Changing a minibinder against an NTF2 family protein

The starting design is a helical minibinder of 65 residues with no reliably predicted position on its target, a nuclear transport factor 2 (NTF2) family protein from Halobacteria, or possibly one domain of it. Every structure and outcome here is computed, and none has been tested experimentally.

Target: MATLQAATTSNGVTVIDVQAVRELCESYCFGTLDWEVDDNDRLSIWGYDAFEVYGRRENGLPDYEAGQRTHEFLRALATYVEEDDELDIQTAGFTKCRFPVLASRYVVRHGDVLRADLRTLEPIED

Starting design: SMSFLELVEKVRAAKDDDEAAELVKQYAEEHGQKNPRPPFLDVLAEAVKNNPVELLEKFFKLVLQ

Computed backbone of the complex, before any changes:
């Protein structure tokens, strides 16, 4: 009966090294989420899913059994974010039974990653 | 600018999903979101159609920053 429907959006963040960012993003699996680096060197991430990043299996599919690598990806990405900019990633989700079940936000700054769920913004932990 | 109650009323009265998503987009951009993508707007619009206003207000404050 309860089915999670979630979606993720971000702004476009200016990145320092477009090729490195493309290689970084290509080395992970984003499930059904899409990413792009546009003609102005801005990275965006979005889609019909929660923001969850995984490694790749040998067959190229997401390695769900190894668990999420979301924080690993974000820490690596933070080194490429322009010093005067930030990537703001937000996820919202509800069940069909009308209960809000997911609200999360990541903010990626140059060299720093912060996370909030429901009420606070905090630096992520190792 | 549009109040949250106005957003709810207009989304619930929207003629189709595209109008609903556009209303949510306008509200979200007024509240600091930069170019929110359609999947996010679709989920928020669906939430507005299916939840009490009081729950929606708390949820939107948490999601839109």
């Amino acid at each position: 009966m309860a089915t999670l429907q979630a979606a993720t959006t971000s702004n476009g963040v200016t990145v320092i090294d477009v090729q490195a960012v493309r290689e970084l993003c290509e080395s992970y699996c984003f499930g059904t989420l899409d990413w792009e680096v546009d003609d102005n060197d801005r990275l965006s991430i979005w889609g019909y899913d929660a923001f969850e990043v995984y490694g790749r299996r040998e067959n190229g599919l997401p390695d769900y059994e190894a668990g999420q690598r979301t924080h690993e990806f974000l820490r690596a990405l933070a080194t490429y974010v322009e010093e005067d900019d930030e990537l703001d990633i937000q996820t919202a989700g509800f069940t069909k039974c009308r209960f809000p079940v997911l609200a999360s936000r990541y903010v990626v700054r140059h060299g720093d990653v912060l996370r909030a769920d429901l009420r606070t913004l905090e630096p992520i932990e190792d | 600018s549009m109040s949250f109650l106005e957003l709810v009323e207009k989304v619930r009265a929207a003629k189709d999903d595209d109008e609903a998503a556009e209303l949510v987009k306008q509200y979200a951009e007024e509240h600091g979101q930069k170019n929110p993508r359609p999947p996010f707007l679709d989920v928020l619009a669906e939430a507005v159609k299916n939840n009490p206003v009081e729950l929606l207000e708390k949820f939107f404050k948490l999601v839109l920053q």

All changes are in the binder. Each mutant is made from the best design so far, initially the starting design, and compared with it.

1. What happens when P38F/D42S replaces a proline and an acid in helix 3, neither with an established target contact? Predicted binding is weaker. The binder still has no reliable position, so contacts cannot explain the result.

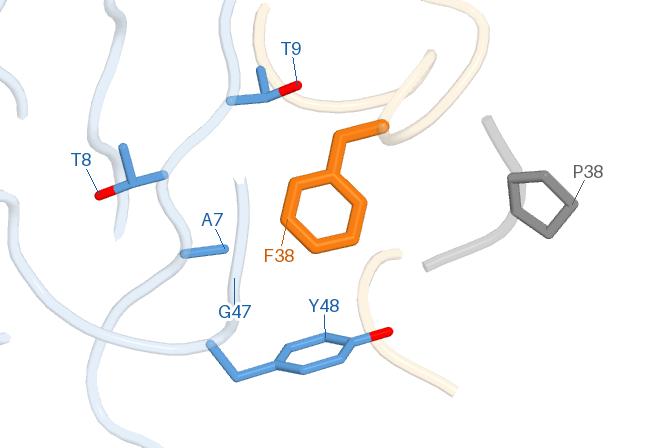
P38F near target A7, T8, T9, G47 and Y48, with the old binder laid onto the new pose; close-ups show the old side chain gray, the new one orange and target residues blue. Throughout, dashed lines are the polar contacts of just the one model drawn; some don't hold up in repeat predictions, and the text doesn't count them.

2. How does D42N/L62A fare, removing a charge from helix 3 and shortening a leucine in helix 4, where no contacts are yet known? It underperforms in silico and remains unplaced. Alanine offers less nonpolar surface than leucine, but neither change can be singled out.

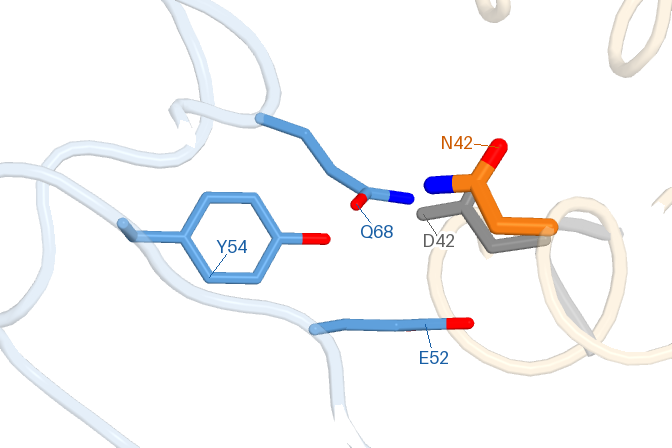
D42N near target E52, Y54 and Q68, with the old binder laid onto the new pose.

3. F59 and V63 are nonpolar helix 4 residues without defined target partners. What does F59Y/V63D do? The pair is expected to hurt. No dependable pose emerges, though the added hydroxyl and charge could both be costly to bury.

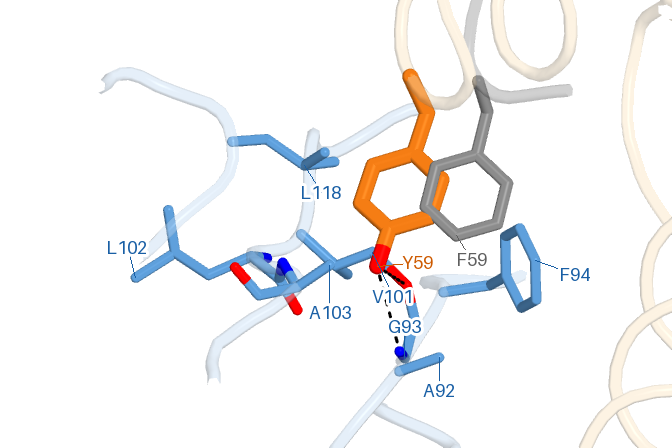
F59Y near target A92, F94, V101, A103 and L118, with the old binder laid onto the new pose.

4. What about L62F alone, which puts an aromatic ring in place of a helix 4 leucine with no established contacts? Predicted binding is about the same, and the change is not kept. The ring by itself does not settle the binder on the target.

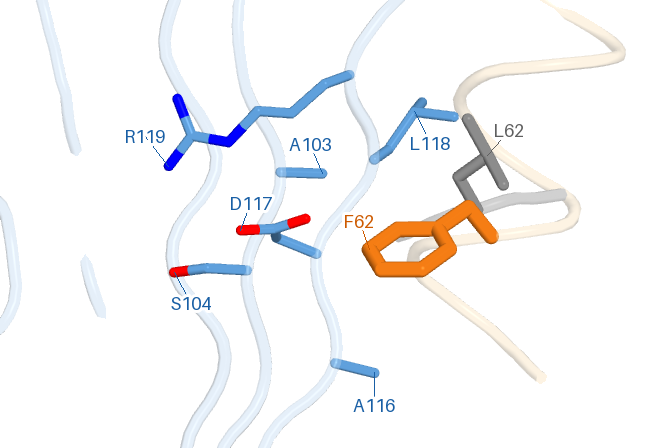
L62F near target A103, S104, A116, D117 and L118.

5. N35Q/P39R lengthens a loop residue and puts a charge early in helix 3, at positions with no known partners. How does it compare? This mutant underperforms in silico. Its placement stays uncertain, leaving no contacts to interpret.

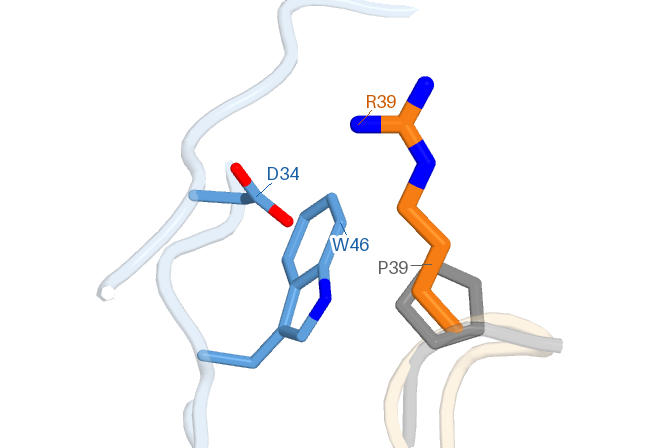
P39R near target D34 and W46, with the old binder laid onto the new pose.

6. What follows from F40Q/F59W, which makes a phenylalanine in helix 3 polar and enlarges one in helix 4, both still without defined contacts? Weaker binding is predicted, again with no trustworthy pose. Either change could be responsible.

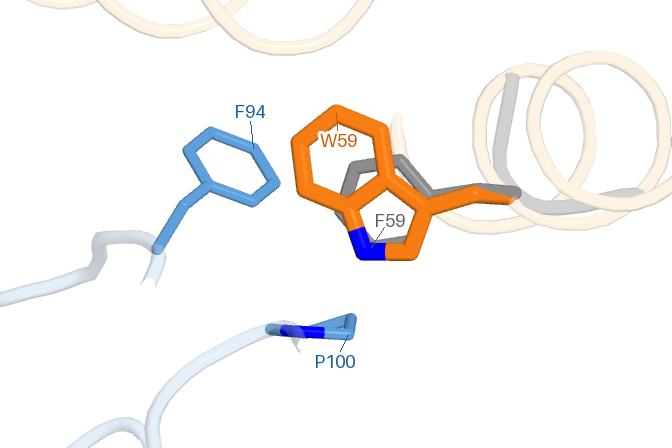
F59W near target F94 and P100, with the old binder laid onto the new pose.

7. P36M/L62F replaces a loop proline and the helix 4 leucine, neither of which has an established partner. What is the result? It outperforms the starting design in silico and becomes the best design so far. The binder now has a defined pose, with F62 lying across target strand residues A103, S104, R105, A116, D117 and L118, while M36 only grazes target T9. Since L62F alone made little difference, P36M matters in this pairing, perhaps by freeing the loop's backbone.

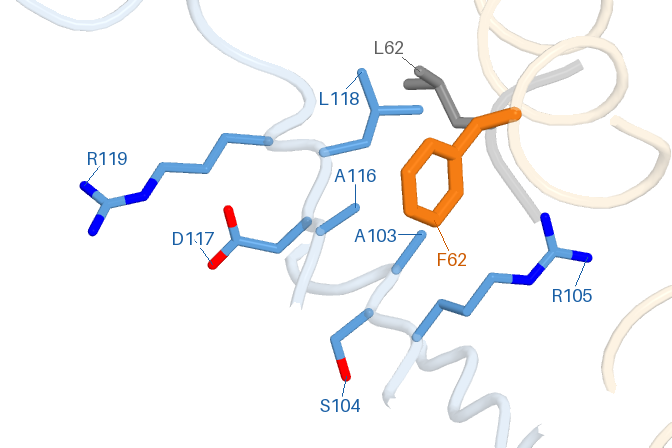
L62F near target A103, S104, R105, A116, D117 and L118.

8. Binder N50, in helix 3, brushes target R98, and binder F59 rests against target A92, A103 and L118. What does N50D/F59Y do? Predicted binding is much weaker, and the pose becomes unreliable. Tyrosine may bring a hydroxyl into a nonpolar patch, as it may have in mutant 3, but the aspartate could also be at fault.

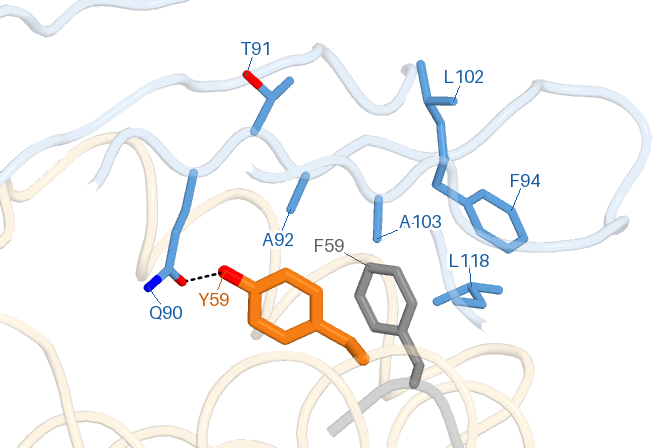
F59Y near target A92, F94, A103 and L118.

9. Binder V43, in helix 3, sits against target A6, A7 and A92. How does the slightly larger V43I fare? It performs about equally in silico and is not kept. Isoleucine retains those neighbors and reaches target L4, so the site seems to accept the extra carbon without rewarding it.

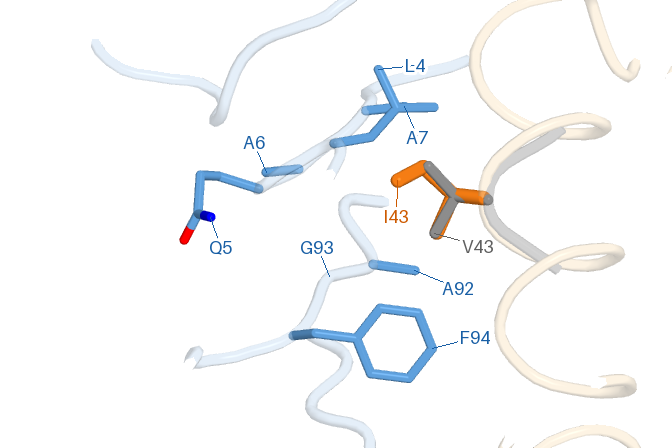
V43I near target L4, A6, A7 and A92.

10. Binder N51, in the loop between helices 3 and 4, makes only glancing contact with target F94. What does N51I do? It is expected to help, and it is carried forward. I51 nestles against target F94 and F99, while binder V43 shifts its contact from target A92 to F94. A branched hydrocarbon probably covers these aromatic rings better than a polar amide does.

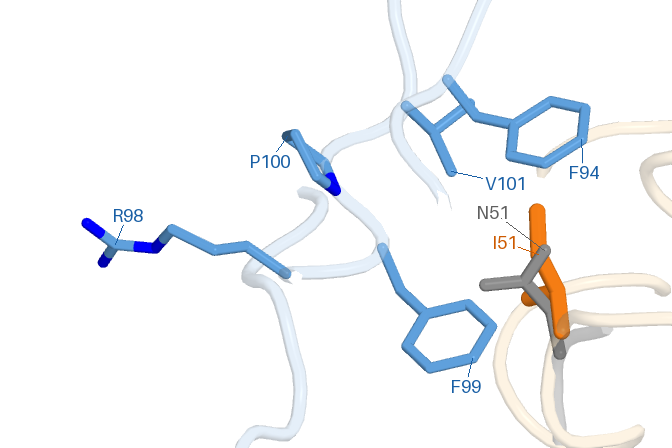
N51I near target F94, F99 and V101.

11. Binder V63, in helix 4, makes a backbone hydrogen bond to target Q90. What happens with V63R? Predicted binding is far weaker, with no dependable pose. That bond does not require valine, so the contacts leave the loss unexplained. The position may need a nonpolar side chain, which would also fit V63D in mutant 3.

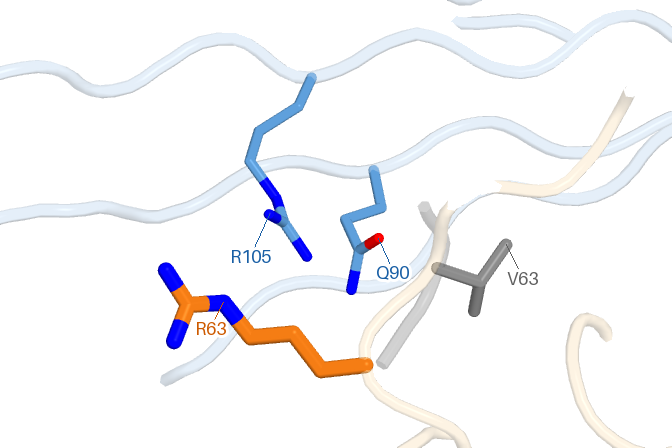
V63R near target Q90 and R105, with the mutant laid onto the earlier design's pose.

12. Binder F40 spans target A7, T8, T9, Q90, T91 and A92, while the terminal Q65 just reaches target R105. How does F40M/Q65V compare? It underperforms in silico. M40 keeps those neighbors except Q90, V65 has no steady partner, and binder R37 loses its backbone hydrogen bond to target T9. Flexible methionine may fill the site less well than a flat ring, though Q65V could contribute.

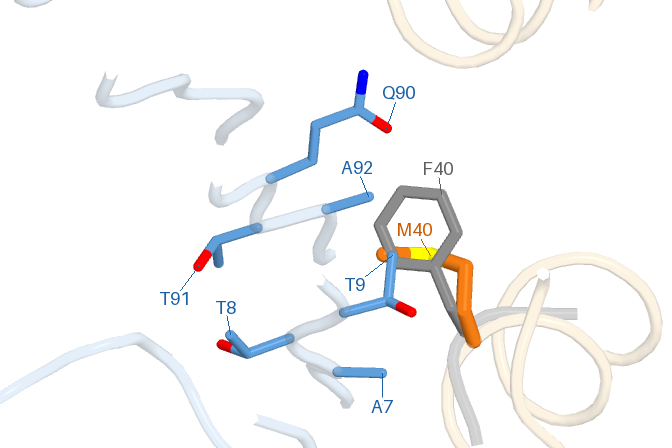
F40M near target A7, T8, T9, Q90, T91 and A92.

13. What does M36K do to a binder loop residue that only skims target T9 and Q90? It is expected to hurt greatly, and the pose is no longer reliable. Such light contacts do not explain the loss. Lysine, like the original proline, fails to support a pose, so this position may need a side chain that is both flexible and uncharged.

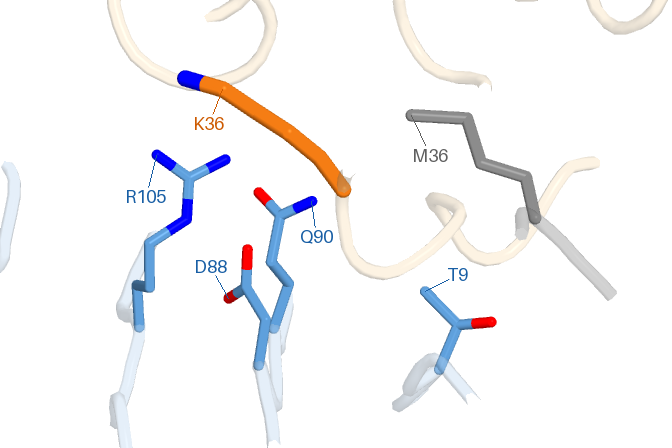
M36K near target T9, D88, Q90 and R105, with the mutant laid onto the earlier design's pose.

14. Binder P39 lies against target W46, G47 and Y48, and the backbone of binder V63 bonds to target Q90. What is the effect of P39D/V63T? Much weaker binding is predicted, and the binder loses its defined position. Aspartate puts a charge beside aromatic rings, and threonine adds a hydroxyl where valine had a methyl group. Either could be costly.

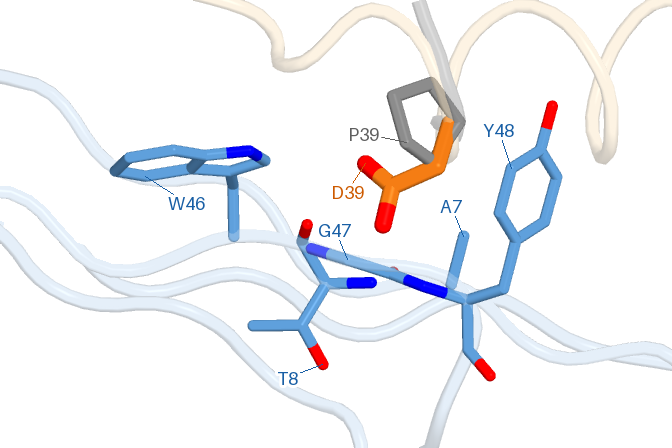
P39D near target W46, G47 and Y48, with the mutant laid onto the earlier design's pose.

15. Binder A47, in helix 3, touches target F94. How does A47D fare? It underperforms by a wide margin in silico, leaving no reliable pose. A larger, charged side chain probably cannot shed its water and fit where a methyl group meets the ring.

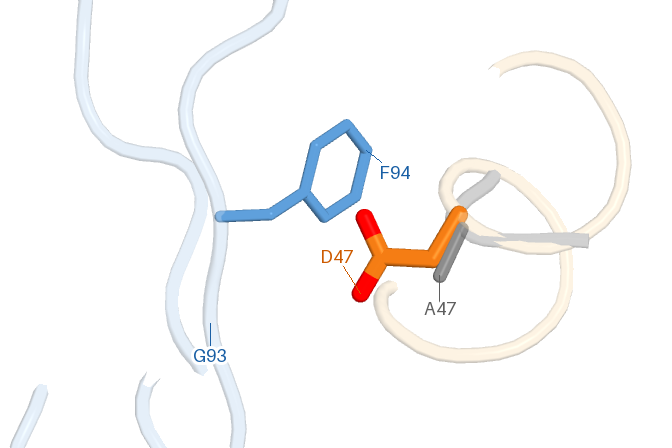
A47D near target G93 and F94, with the mutant laid onto the earlier design's pose.

16. Binder N50 now contacts target K96, and binder F59 contacts target A92, V101 and A103. What comes of N50E/F59L? Predicted binding is stronger, and this becomes the best design so far. E50 lies along target F94 and K96, L59 meets target V101 and L118, and binder Q65 settles against target R105. Glutamate's reach and charge may suit the lysine, and leucine may fit the nonpolar patch better, but the two contributions cannot be separated.

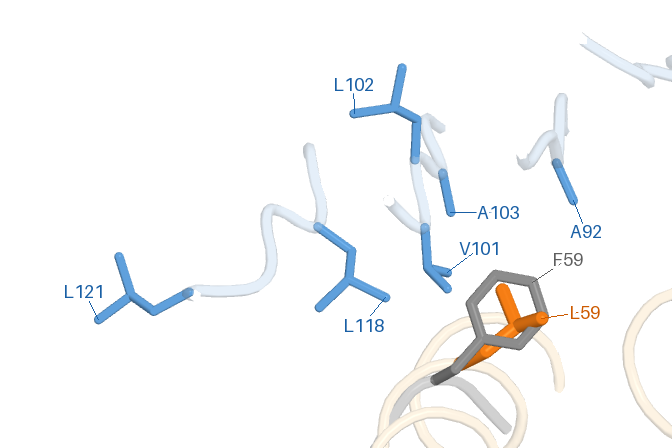
F59L near target A92, V101, A103 and L118.

17. Binder E50 touches target F94 and K96, while binder F62 covers target A103 to R105 and A116 to L118. What if E50D/F62L shrinks both? The pair is expected to hurt badly. D50 keeps only target F94, and L62 only target A103 and L118. Binder L55 gains target F99, but binder L59 leaves target V101 and L118, and binder R37 loses its salt bridge to target E36. The shorter side chains probably let the whole binder shift, though neither can be blamed alone.

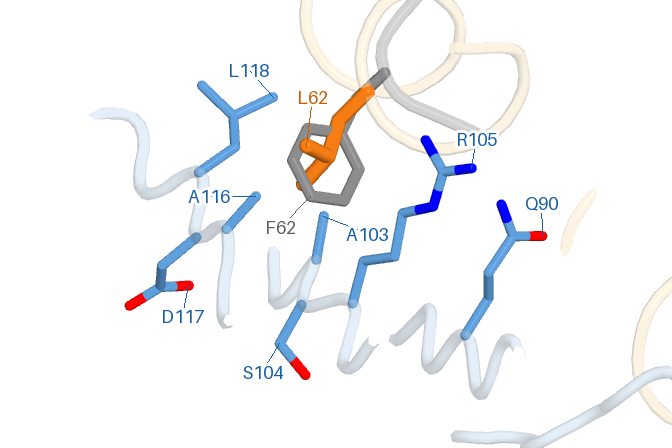
F62L near target A103, S104, R105, A116, D117 and L118.

18. How does P39V fare, swapping the binder proline beside target W46, G47 and Y48 for another small nonpolar residue? Predicted binding is far weaker, and the placement becomes uncertain. Nonpolar character is evidently not enough. Proline's ring may both fit the aromatic surface and shape the start of helix 3, consistent with the mutants carrying arginine or aspartate here.

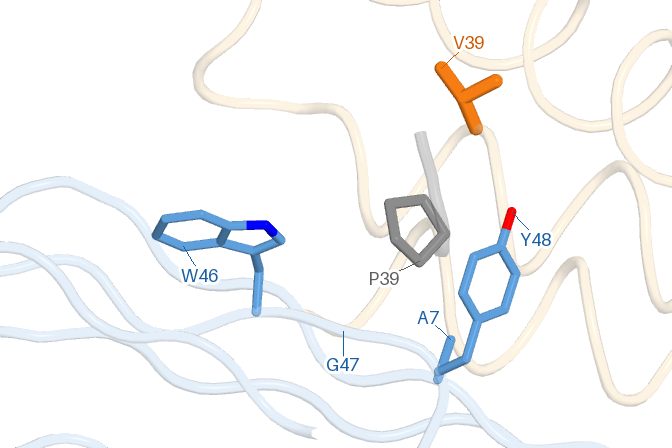
P39V near target A7, W46, G47 and Y48, with the mutant laid onto the earlier design's pose.

19. Binder F40 bridges target A7 to T9 and Q90 to A92, while binder L44 lightly touches target A92. What does F40G/L44V do to helix 3? It underperforms severely in silico, with no dependable pose. Glycine removes a broad contact and can loosen a helix, making it the likelier cause, but L44V is not tested alone.

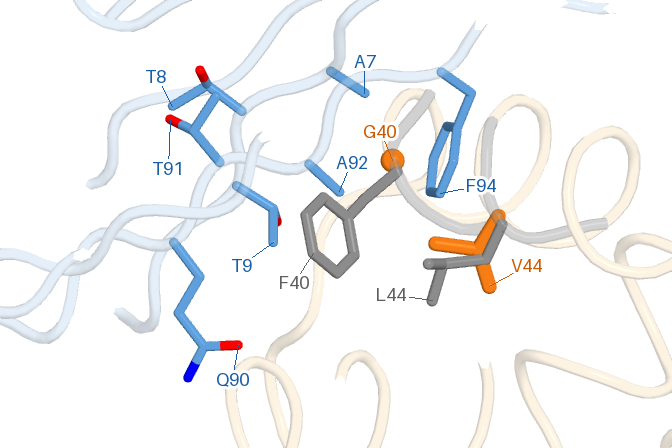
F40G/L44V near target A7, T8, T9, Q90, T91, A92 and F94.

The best design overall is mutant 16, which carries P36M/N50E/N51I/F59L/L62F. Its predicted binding is far stronger than that of the starting design, and its interface is modelled with confidence.

Final design: SMSFLELVEKVRAAKDDDEAAELVKQYAEEHGQKNMRPPFLDVLAEAVKEIPVELLEKLFKFVLQ

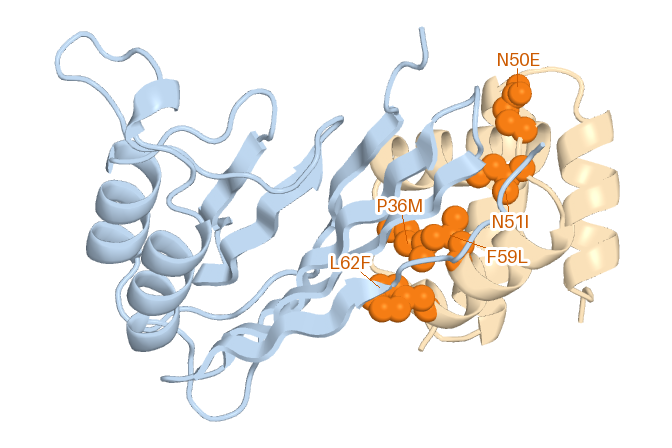
The final complex, with the target pale blue, the binder pale orange and the side chains that differ from the start as orange spheres.

The predictions favor a binder that covers the target's strands with closely fitted nonpolar side chains from helices 3 and 4. Phenylalanine at binder position 40 bridges target A7 to T9 and Q90 to A92, and another at 62 covers target A103 to R105 and A116 to L118. Around target F94, the favored binder residues are valine or isoleucine at 43, alanine at 47 and isoleucine at 51, which also reaches target F99 and V101. Leucine at 59 meets target V101 and L118, and proline at 39 suits target W46 to Y48.

Polar contacts border this surface. Binder N35 and R37 make backbone hydrogen bonds to target T9, R37 also pairs with target E36 and S44, and binder D42 bonds to target Y48. Binder E46 forms a salt bridge with target K96, with binder E50 alongside. Methionine at binder position 36 and valine at 63 are favored even though their side chains contribute little visible contact.

The predictions argue against lysine at binder position 36, aspartate at 47, arginine at 63 and replacing P39. With less certainty, because these changes come in pairs, they also disfavor shrinking F40 or F62, aspartate at 50, tyrosine or tryptophan at 59, and other polar residues at 63.